# Substitutions in a minibinder against a Citrus 3'-5' exonuclease domain-containing protein

The site on this 3'-5' exonuclease domain-containing protein from Citrus posed a problem of mixed chemistry. Nonpolar side chains on its helices and strands lay among charged and polar groups, many of them on loops, so a binder had to cover greasy surface while accommodating both kinds of charge. The effects on binding described here, like the structures behind them, came from prediction rather than experiment.

Target sequence: MGKYELDIQGNNMKVTVVDHAALIDDNVAALKALLKRQRVVGIDVKFNHRCTKKAEMLILCAGNRCLIIQLCHLGQIPESLKKFLADETICFVGIEMNGKVDGLGRCNLRCKTAVELGHFAARVLKKPHISSFGLAKLAREVGIHNSLASGFNGYAPSWSARAFSNEQIKFAVHEAFAYYVIGDRVLSSLDA

Starting minibinder, 87 residues: GLQKMLDEFKALSKKFLEVSGKKDDPIYKTLINRPIRKAREAFRKRGTGEGEKLEKTAKRHLKKFLKFIKDELEEAKKELADSGDNN

Structure prediction before any mutation:
């Protein structure tokens, strides 16, 4: 298990890398505890570079935390993770979610409330034309004018690696964190 | 009060899902569940130190979501009416 405290685009984030099934229960519970105000989670899936349908890494971002789960190292998937992803009260937001949900399904992980971030923003904000916007354009629609880029200039690592640098962790999570921030702001627009 | 607003929201949401055929759409699951969950929490915590604040928050959310679901229902009805005639 790796623990990181990183600046991700001006935000002090706590990132945990879980590579063993015995560590899942406590880390999922810690992430779920952050969902009191908003039950939205930024979600991403990283695939094996050579076998592009093989999901290796699940990334879950909420609040000031990102949980990285190396699916390829778990063996049996713990029930707490299955229950967390299947919880229909939680909105899991991301981009290109059909392929990511399919990849999770091949690991026996069902996520029925995964939504495409662009479609979500378009419907809530009543702006049909933004449904196909990329991440940067969606960020601007909700008032995020800062770059959401990782700043990483190296090669993407093997997602099954046993150790990652701080910069590799930033590269791994920066999009899922952005999904969370945008999704949170989209929901918050209905509060104001 | 809060119960009356919650009952109205549930009824409009049910009607919207019937008219639109969107019962299994995760976006609408998320949007409909959110104010219901907040209202239920406010009811559970009535008489506690947090109860009054939670009730005000739940009412504010229900007002916003009532307007949202009313607009969505009218759009869904218009789409059905426009299937062969645009009045």
């Amino acid at each position: 298990m790796g623990k990181y405290e990183l600046d991700i685009q001006g935000n002090n984030m706590k990132v945990t890398v879980v590579d063993h099934a015995a560590l899942i229960d406590d880390n999922v519970a810690a992430l779920k505890a952050l969902l009191k105000r908003q039950r939205v989670v930024g979600i991403d899936v990283k695939f094996n570079h050579r076998c592009t349908k093989k999901a290796e890494m699940l990334i879950l971002c909420a609040g000031n935390r990102c949980l990285i789960i190396q699916l390829c190292h778990l063996g049996q998937i713990p029930e707490s993770l299955k229950k967390f992803l299947a919880d229909e009260t939680i909105c899991f937001v991301g981009i290109e979610m059909n392929g990511k949900v399919d990849g999770l399904g091949r690991c026996n992980l069902r996520c029925k409330t995964a939504v495409e971030l662009g479609h979500f923003a378009a419907r809530v904000l009543k702006k049909p034309h933004i449904s196909s916007f990329g991440l940067a354009k969606l960020a601007r629609e909700v008032g995020i004018h800062n770059s959401l880029a990782s700043g990483f200039n190296g090669y993407a690592p093997s997602w099954s690696a046993r150790a990652f640098s701080n910069e590799q962790i930033k590269f791994a999570v920066h999009e899922a964190f952005a999904y969370y921030v945008i999704g949170d702001r989209v929901l918050s627009s209905l509060d104001a | 009060g809060l119960q009356k607003m919650l009952d109205e929201f549930k009824a409009l949401s049910k009607k919207f899902l019937e008219v639109s055929g969107k019962k299994d759409d995760p976006i609408y699951k998320t949007l409909i569940n959110r104010p219901i969950r907040k209202a239920r929490e406010a009811f559970r915590k009535r008489g506690t130190g947090e109860g009054e604040k939670l009730e005000k928050t739940a009412k504010r959310h229900l007002k916003k979501f009532l307007k949202f679901i009313k607009d969505e229902l009218e759009e869904a009805k218009k789409e059905l009416a426009d299937s062969g005639d645009n009045n």

The starting design met the target mainly through its second and third helices. On helix 2, I27 lay against target V115, H119, F120 and R123, while on helix 3, K64 and F65 rested on target L190. Target residues are labelled as such throughout, and all others belong to the binder. Each candidate was made from and compared with the baseline, the best design up to that point.

1. The first candidate carried R37W and K38F on helix 2. Binder R37 had pressed against the like-charged target R39, and K38 had no stable partner. Predicted affinity increased greatly, and this became the baseline. W37 lay on target R39 and T89, F38 covered the target loop from K36 to R39, and N33 gained a hydrogen bond to the backbone of target E88. Replacing two positive charges with rings probably eased repulsion and buried more of this basic loop, though neither substitution was tested alone.

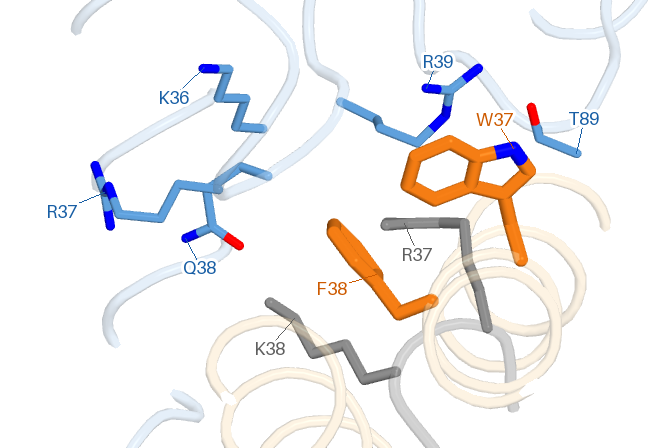
R37W and K38F beside target K36, R37, Q38, R39 and T89, with old side chains in gray, new ones in orange and target residues in blue. The close-ups each come from a single predicted structure, whose polar contacts are dashed; the description keeps to bonds found in a majority of the models.

2. R34E reversed a charge on helix 2, where the arginine had hydrogen-bonded to target Q38 and touched target L187. The candidate was expected to be a stronger binder, and E34 was carried forward. The glutamate lay against target R39 and bonded to its backbone, while K64 picked up hydrogen bonds to target Q38 and the backbone of target L187. An acid plausibly suited the basic loop better and made room for the lysine.

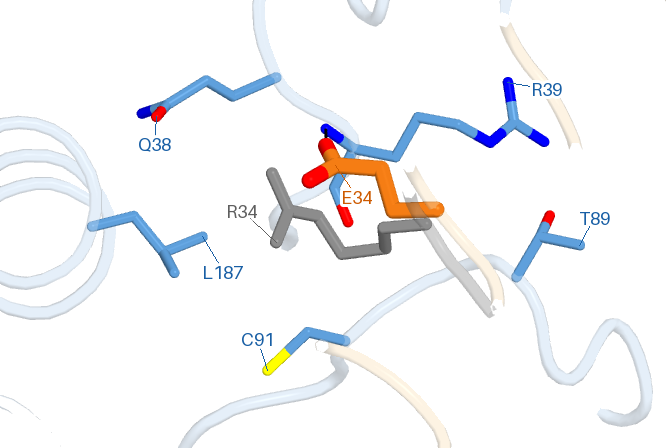
R34E with target Q38, R39 and L187.

3. Y28I and N33K on helix 2 were combined with D71E on helix 3. Y28 had hydrogen-bonded to target R123, N33 had touched target E88 and T89 and bonded to the former's backbone, and D71 had grazed target K126. This candidate ranked lower. K33 formed a salt bridge with target E88 and E71 reached target K126, but I28 hardly met target R123. The two lost hydrogen bonds may have outweighed the gains.

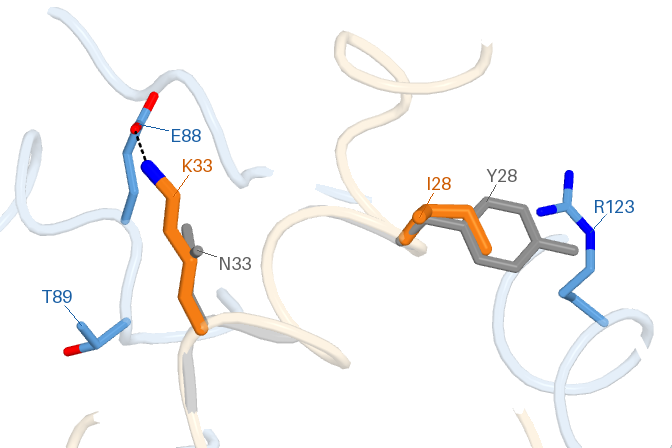
N33K and Y28I near target E88, T89 and R123.

4. Next came F38Y, together with H61L and F65N on helix 3. F38 had rested on target K36, R37 and R39, and F65 on target L187 and L190. H61 had touched target Q38 and bonded to the backbone of target R37. The combination was expected to hurt. Y38 hydrogen-bonded to the backbone of target L35 and K36, whereas L61 and N65 kept only glancing contact. The contacts did not reveal which change was responsible.

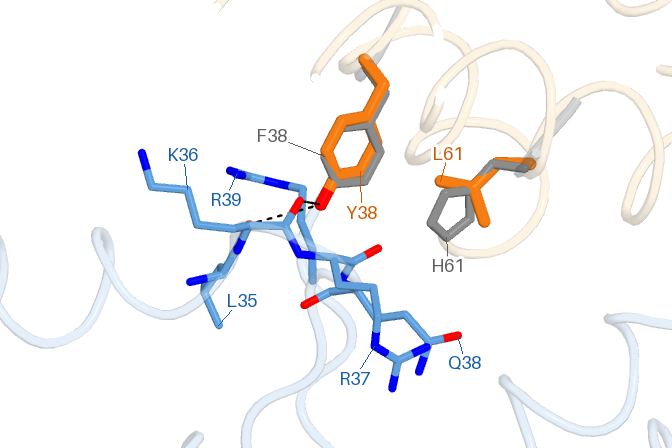
F38Y and H61L along the target loop from L35 to R39.

5. P26D, W37E and R60Y spanned both contacting helices. P26 had touched target T113, W37 had covered target R39 and T89, and R60 had formed a salt bridge with target D191 while sitting near target R37. Predicted affinity decreased sharply. D26 found no lasting partner, E37 sat by the like-charged target E88, and Y60 hydrogen-bonded to target D191. Lost packing and new repulsion on helix 2 were likely contributors.

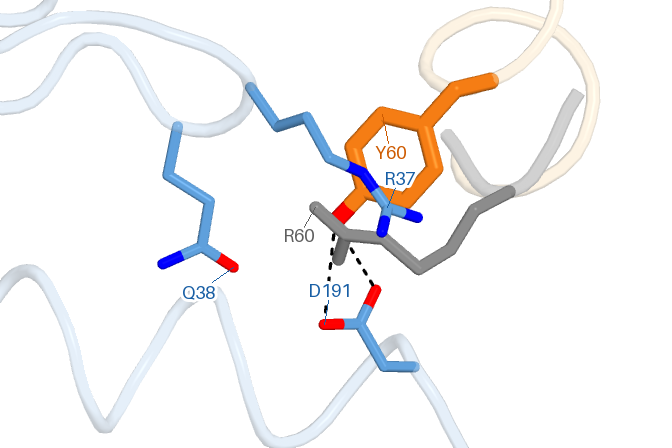
R60Y beside target R37, Q38 and D191.

6. Three tyrosines entered through W37Y, F38Y and L66Y. W37 had contacted target R39 and T89, F38 had lain along the basic loop, and L66 on helix 3 had no regular target contact. The candidate ranked about level with the baseline, which was retained. Y37 and Y38 preserved the packing and added hydrogen bonds to target R39 and the loop backbone, respectively, while Y66 stayed out of the interface. The new bonds may only have repaid the cost of removing those groups from water.

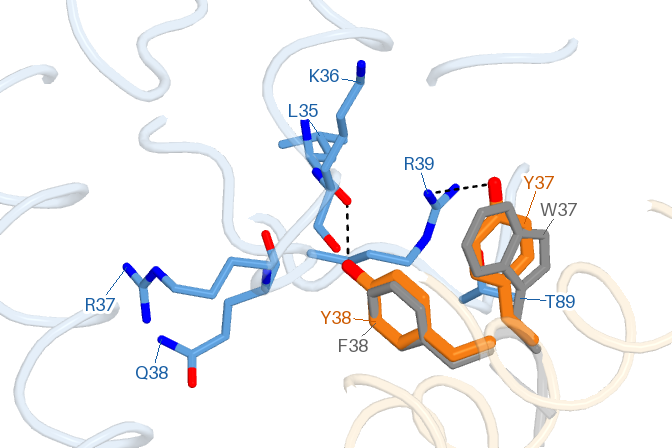
F38Y and W37Y with target L35 through R39 and T89.

7. K64R was tested alone on helix 3. The lysine had hydrogen-bonded to target Q38 and the backbone of target L187, touched target L190 and paired with target D191. Predicted affinity was essentially unchanged, so the baseline kept K64. Arginine reproduced most of these contacts, including the salt bridge, but missed the backbone bond. In this setting, either long, positive side chain apparently served.

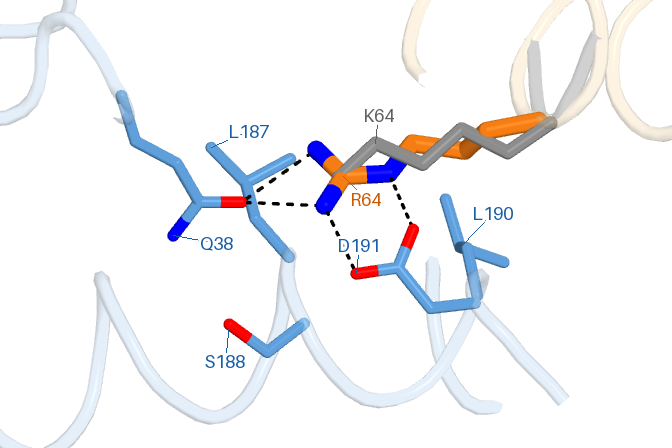
K64R among target Q38, L187, L190 and D191.

8. K29Y and N33Y placed rings on successive turns of helix 2. K29 had formed a salt bridge with target E88 and touched target T113, and N33 had bonded to the backbone of target E88. The result was expected to be a much weaker binder. Both tyrosines leaned on target E88, and Y29 hydrogen-bonded to it, but the salt bridge and backbone bond were gone. Bulky rings seemed a poor exchange for those polar contacts.

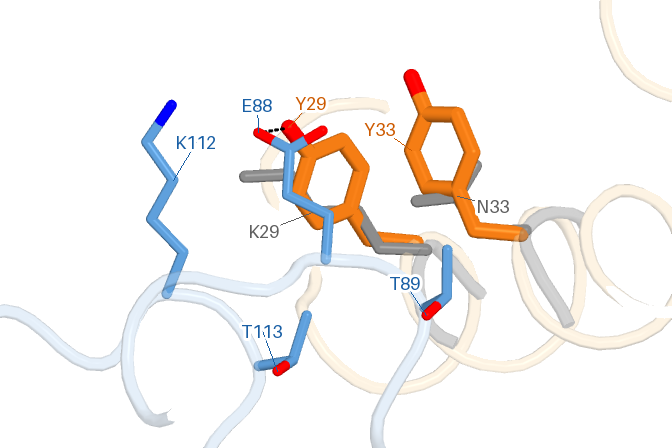
K29Y and N33Y facing target E88, T89, K112 and T113.

9. K29F and N33R altered the same two partners of target E88, while K64R replaced the lysine that paired with target D191. The candidate ranked below the baseline. F29 lay against target E88 and T113, and R33 took over the salt bridge to target E88 without the backbone bond. P26 and T30 also lost touch with target T113. Since K64R alone had been neutral, the helix 2 pair was the likelier cause.

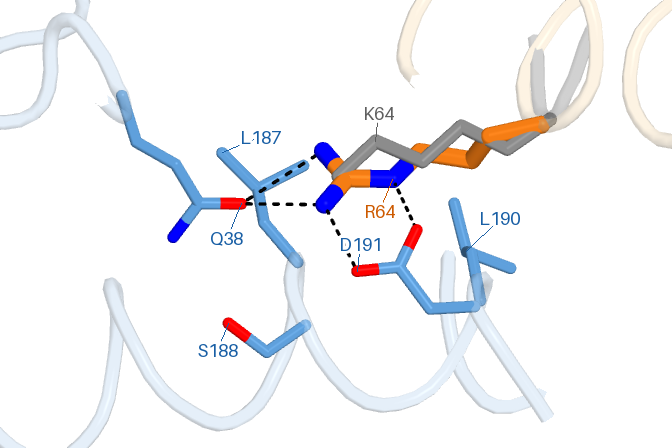
K64R with target Q38, L187, S188, L190 and D191.

10. E34K was paired with F68W. E34 had bonded to the backbone of target R39, and F68 on helix 3 had sat against target V124 and L190. Predicted affinity decreased. K34 turned to target Q38 and D191, much as the original arginine had, F38 lost contact with target R39, and W68 retained only target L190. This fitted a preference for an acid over a base at position 34, although the larger ring may have shared the blame.

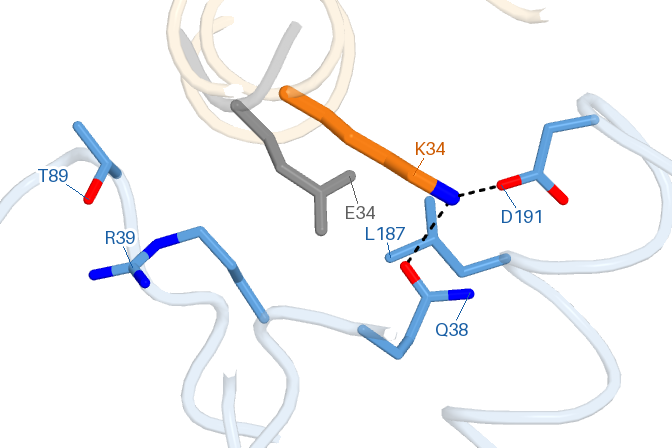
E34K near target Q38, R39, L187 and D191.

11. Y28E and E72M replaced the tyrosine that lay on and bonded to target R123 and the helix 3 glutamate that paired with target K126. Together they were expected to hurt. E28 made a salt bridge with target R123, M72 touched the same arginine, and D71 became the partner of target K126. An ion pair may have been worth less than the tyrosine's contacts, but the two effects could not be separated.

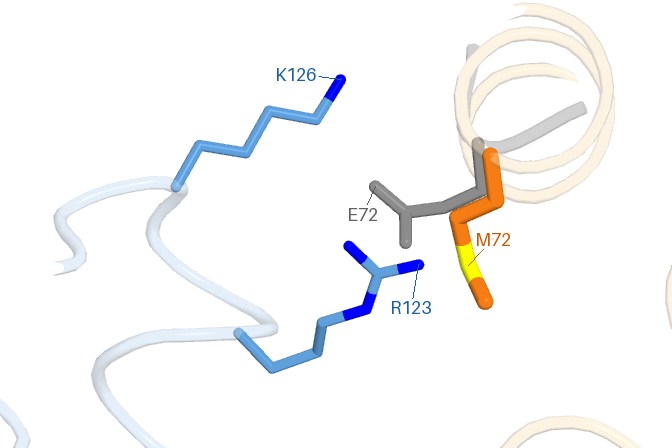
E72M beside target R123 and K126.

12. W37Q, on its own, exchanged the ring over target R39 and T89 for a flexible amide. This candidate ranked far lower. Q37 held no persistent contact, K29 and T30 came away from target T113, and N33 lost its packing against target E88. The single substitution showed the importance of position 37, whose ring probably helped seat the neighboring turns of helix 2.

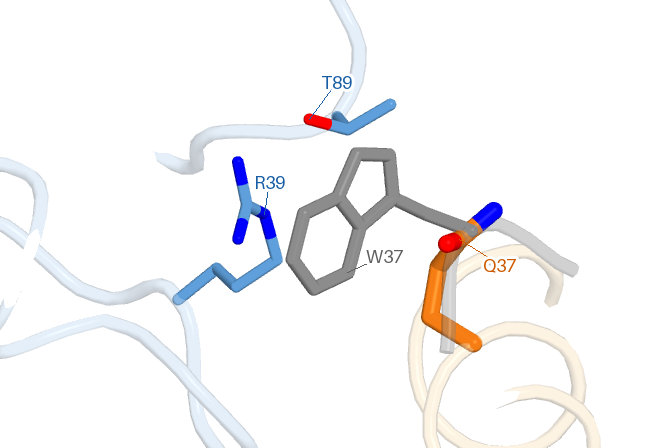
W37Q with target R39 and T89.

13. H61L, K64R and F65N were combined on helix 3. H61 had contacted target R37 and Q38, K64 had linked target Q38 with target L187, L190 and D191, and F65 had rested on target L187 and L190. Predicted affinity increased, and all three entered the baseline. L61 and N65 only brushed the target, while R64 kept all of the lysine's contacts and added packing on target L187. Smaller neighbors may have let the arginine settle more closely. The benefit appeared to depend on context, since K64R alone had been neutral and the other two had ranked lower alongside F38Y.

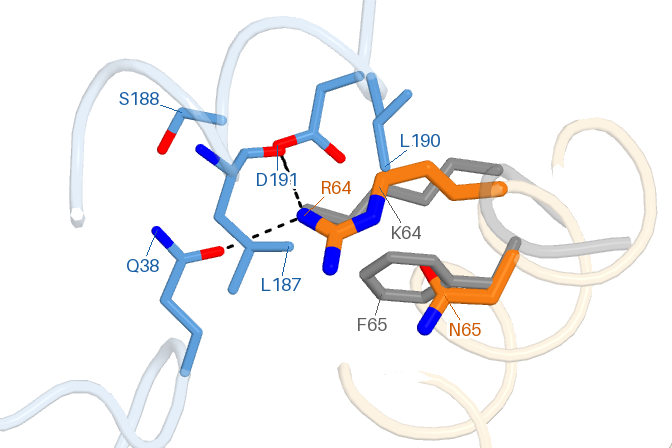
K64R and F65N against target Q38, L187, L190 and D191.

14. F38L and R64K replaced the ring on target K36 and R39 and the arginine that bonded to target Q38, L187 and D191. The pair was expected to hurt badly. L38 made no sustained contact, and W37 slipped off target R39. K64 kept the salt bridge to target D191 but lacked the hydrogen bonds to target Q38 and L187. Both helices probably lost some of their hold around the basic loop.

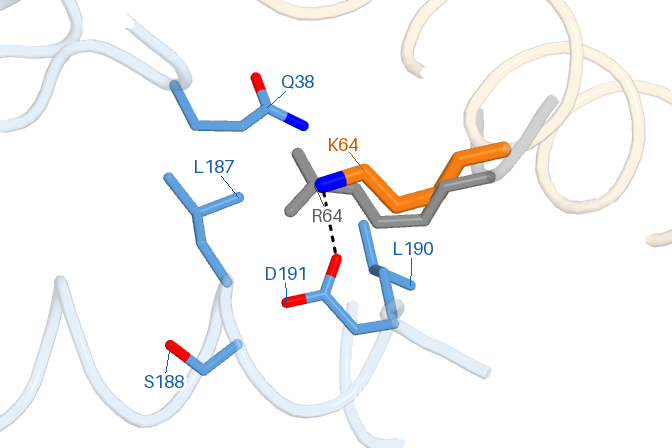
R64K among target Q38, L187, L190 and D191.

15. F38I alone put a branched aliphatic side chain where the phenylalanine had met target K36 and R39. The candidate was expected to be a weaker binder. I38 scarcely reached target R39, and the salt bridge between K29 and target E88 disappeared. A flat ring likely spanned the loop's long side chains in a way that the shorter isoleucine could not.

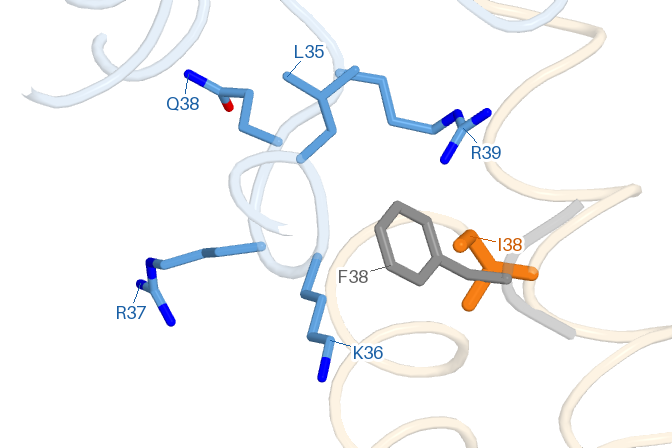
F38I beside target L35, K36, R37, Q38 and R39.

16. Y28F, T30S and R64K each swapped a residue for a close relative. Y28 had hydrogen-bonded to target R123, T30 had touched target C91 and T113, and R64 had bonded to target Q38, L187 and D191. Predicted affinity decreased steeply. F28 lay on target R123 without the hydrogen bond, S30 touched only target C91, and K64 engaged only target L190 and D191. D25 also lost its salt bridge to target R123. Several small losses may have added up.

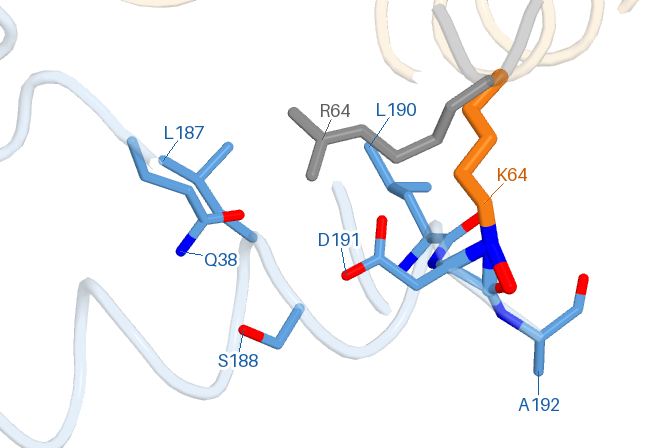
R64K near target Q38, L187, L190, D191 and A192.

17. T30V and N33S changed helix 2 where T30 had met target C91 and T113, and N33 had met target E88 and T89. The candidate ranked about the same, and the baseline stood. V30 matched the threonine's packing, and S33 preserved the hydrogen bond to the backbone of target E88. Shape at position 30 and a small donor at position 33 seemed to matter more than exact identity.

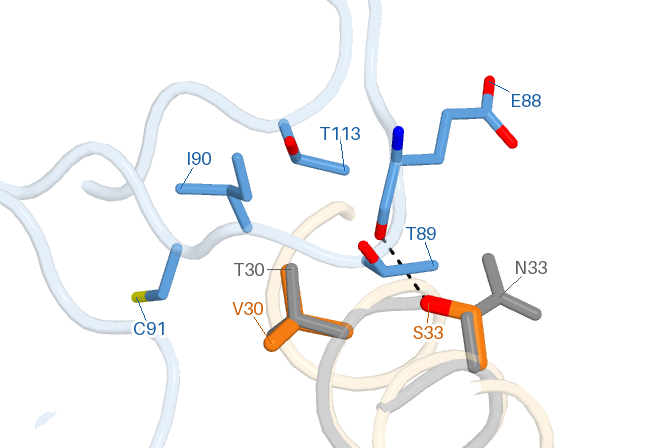
T30V and N33S with target E88, T89, C91 and T113.

Candidate 13 was the best design overall. It carried R34E, R37W, K38F, H61L, K64R and F65N, had a confidently modelled interface, and was expected to be a much stronger binder than the starting design.

Final sequence: GLQKMLDEFKALSKKFLEVSGKKDDPIYKTLINEPIWFAREAFRKRGTGEGEKLEKTAKRLLKRNLKFIKDELEEAKKELADSGDNN

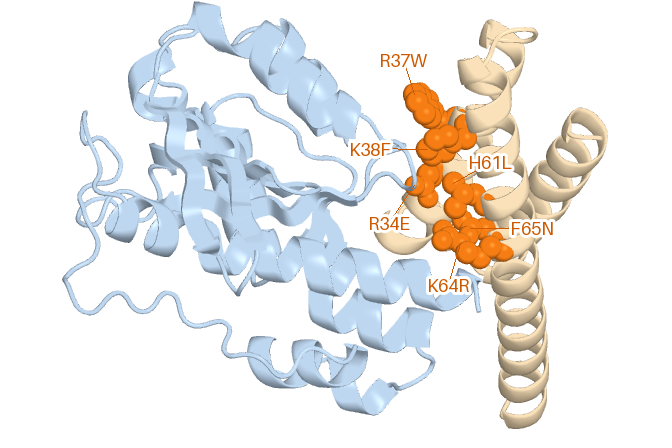
The whole final complex, with the target in pale blue, the binder in pale orange and side chains that differ from the start as orange spheres.

The predictions favored aromatic rings at binder positions 37 and 38, laid over target K36, R39 and T89. Tryptophan and phenylalanine served, and tyrosines were tolerated. Beside them, glutamate at 34 was preferred for the backbone of target R39. On helix 3, the favored arrangement was arginine at 64, reaching target Q38, L187 and D191, with leucine at 61 and asparagine at 65.

Evidence from combined substitutions also supported keeping tyrosine at 28 for target R123, lysine at 29 and a small hydrogen-bond donor at 33 for target E88, and threonine or valine at 30 for target C91 and T113. The predictions disfavored positive charge at 34, 37 and 38, glutamine or glutamate at 37, aliphatic replacements at 38, and trading the polar contacts at 29 and 33 for bulkier side chains.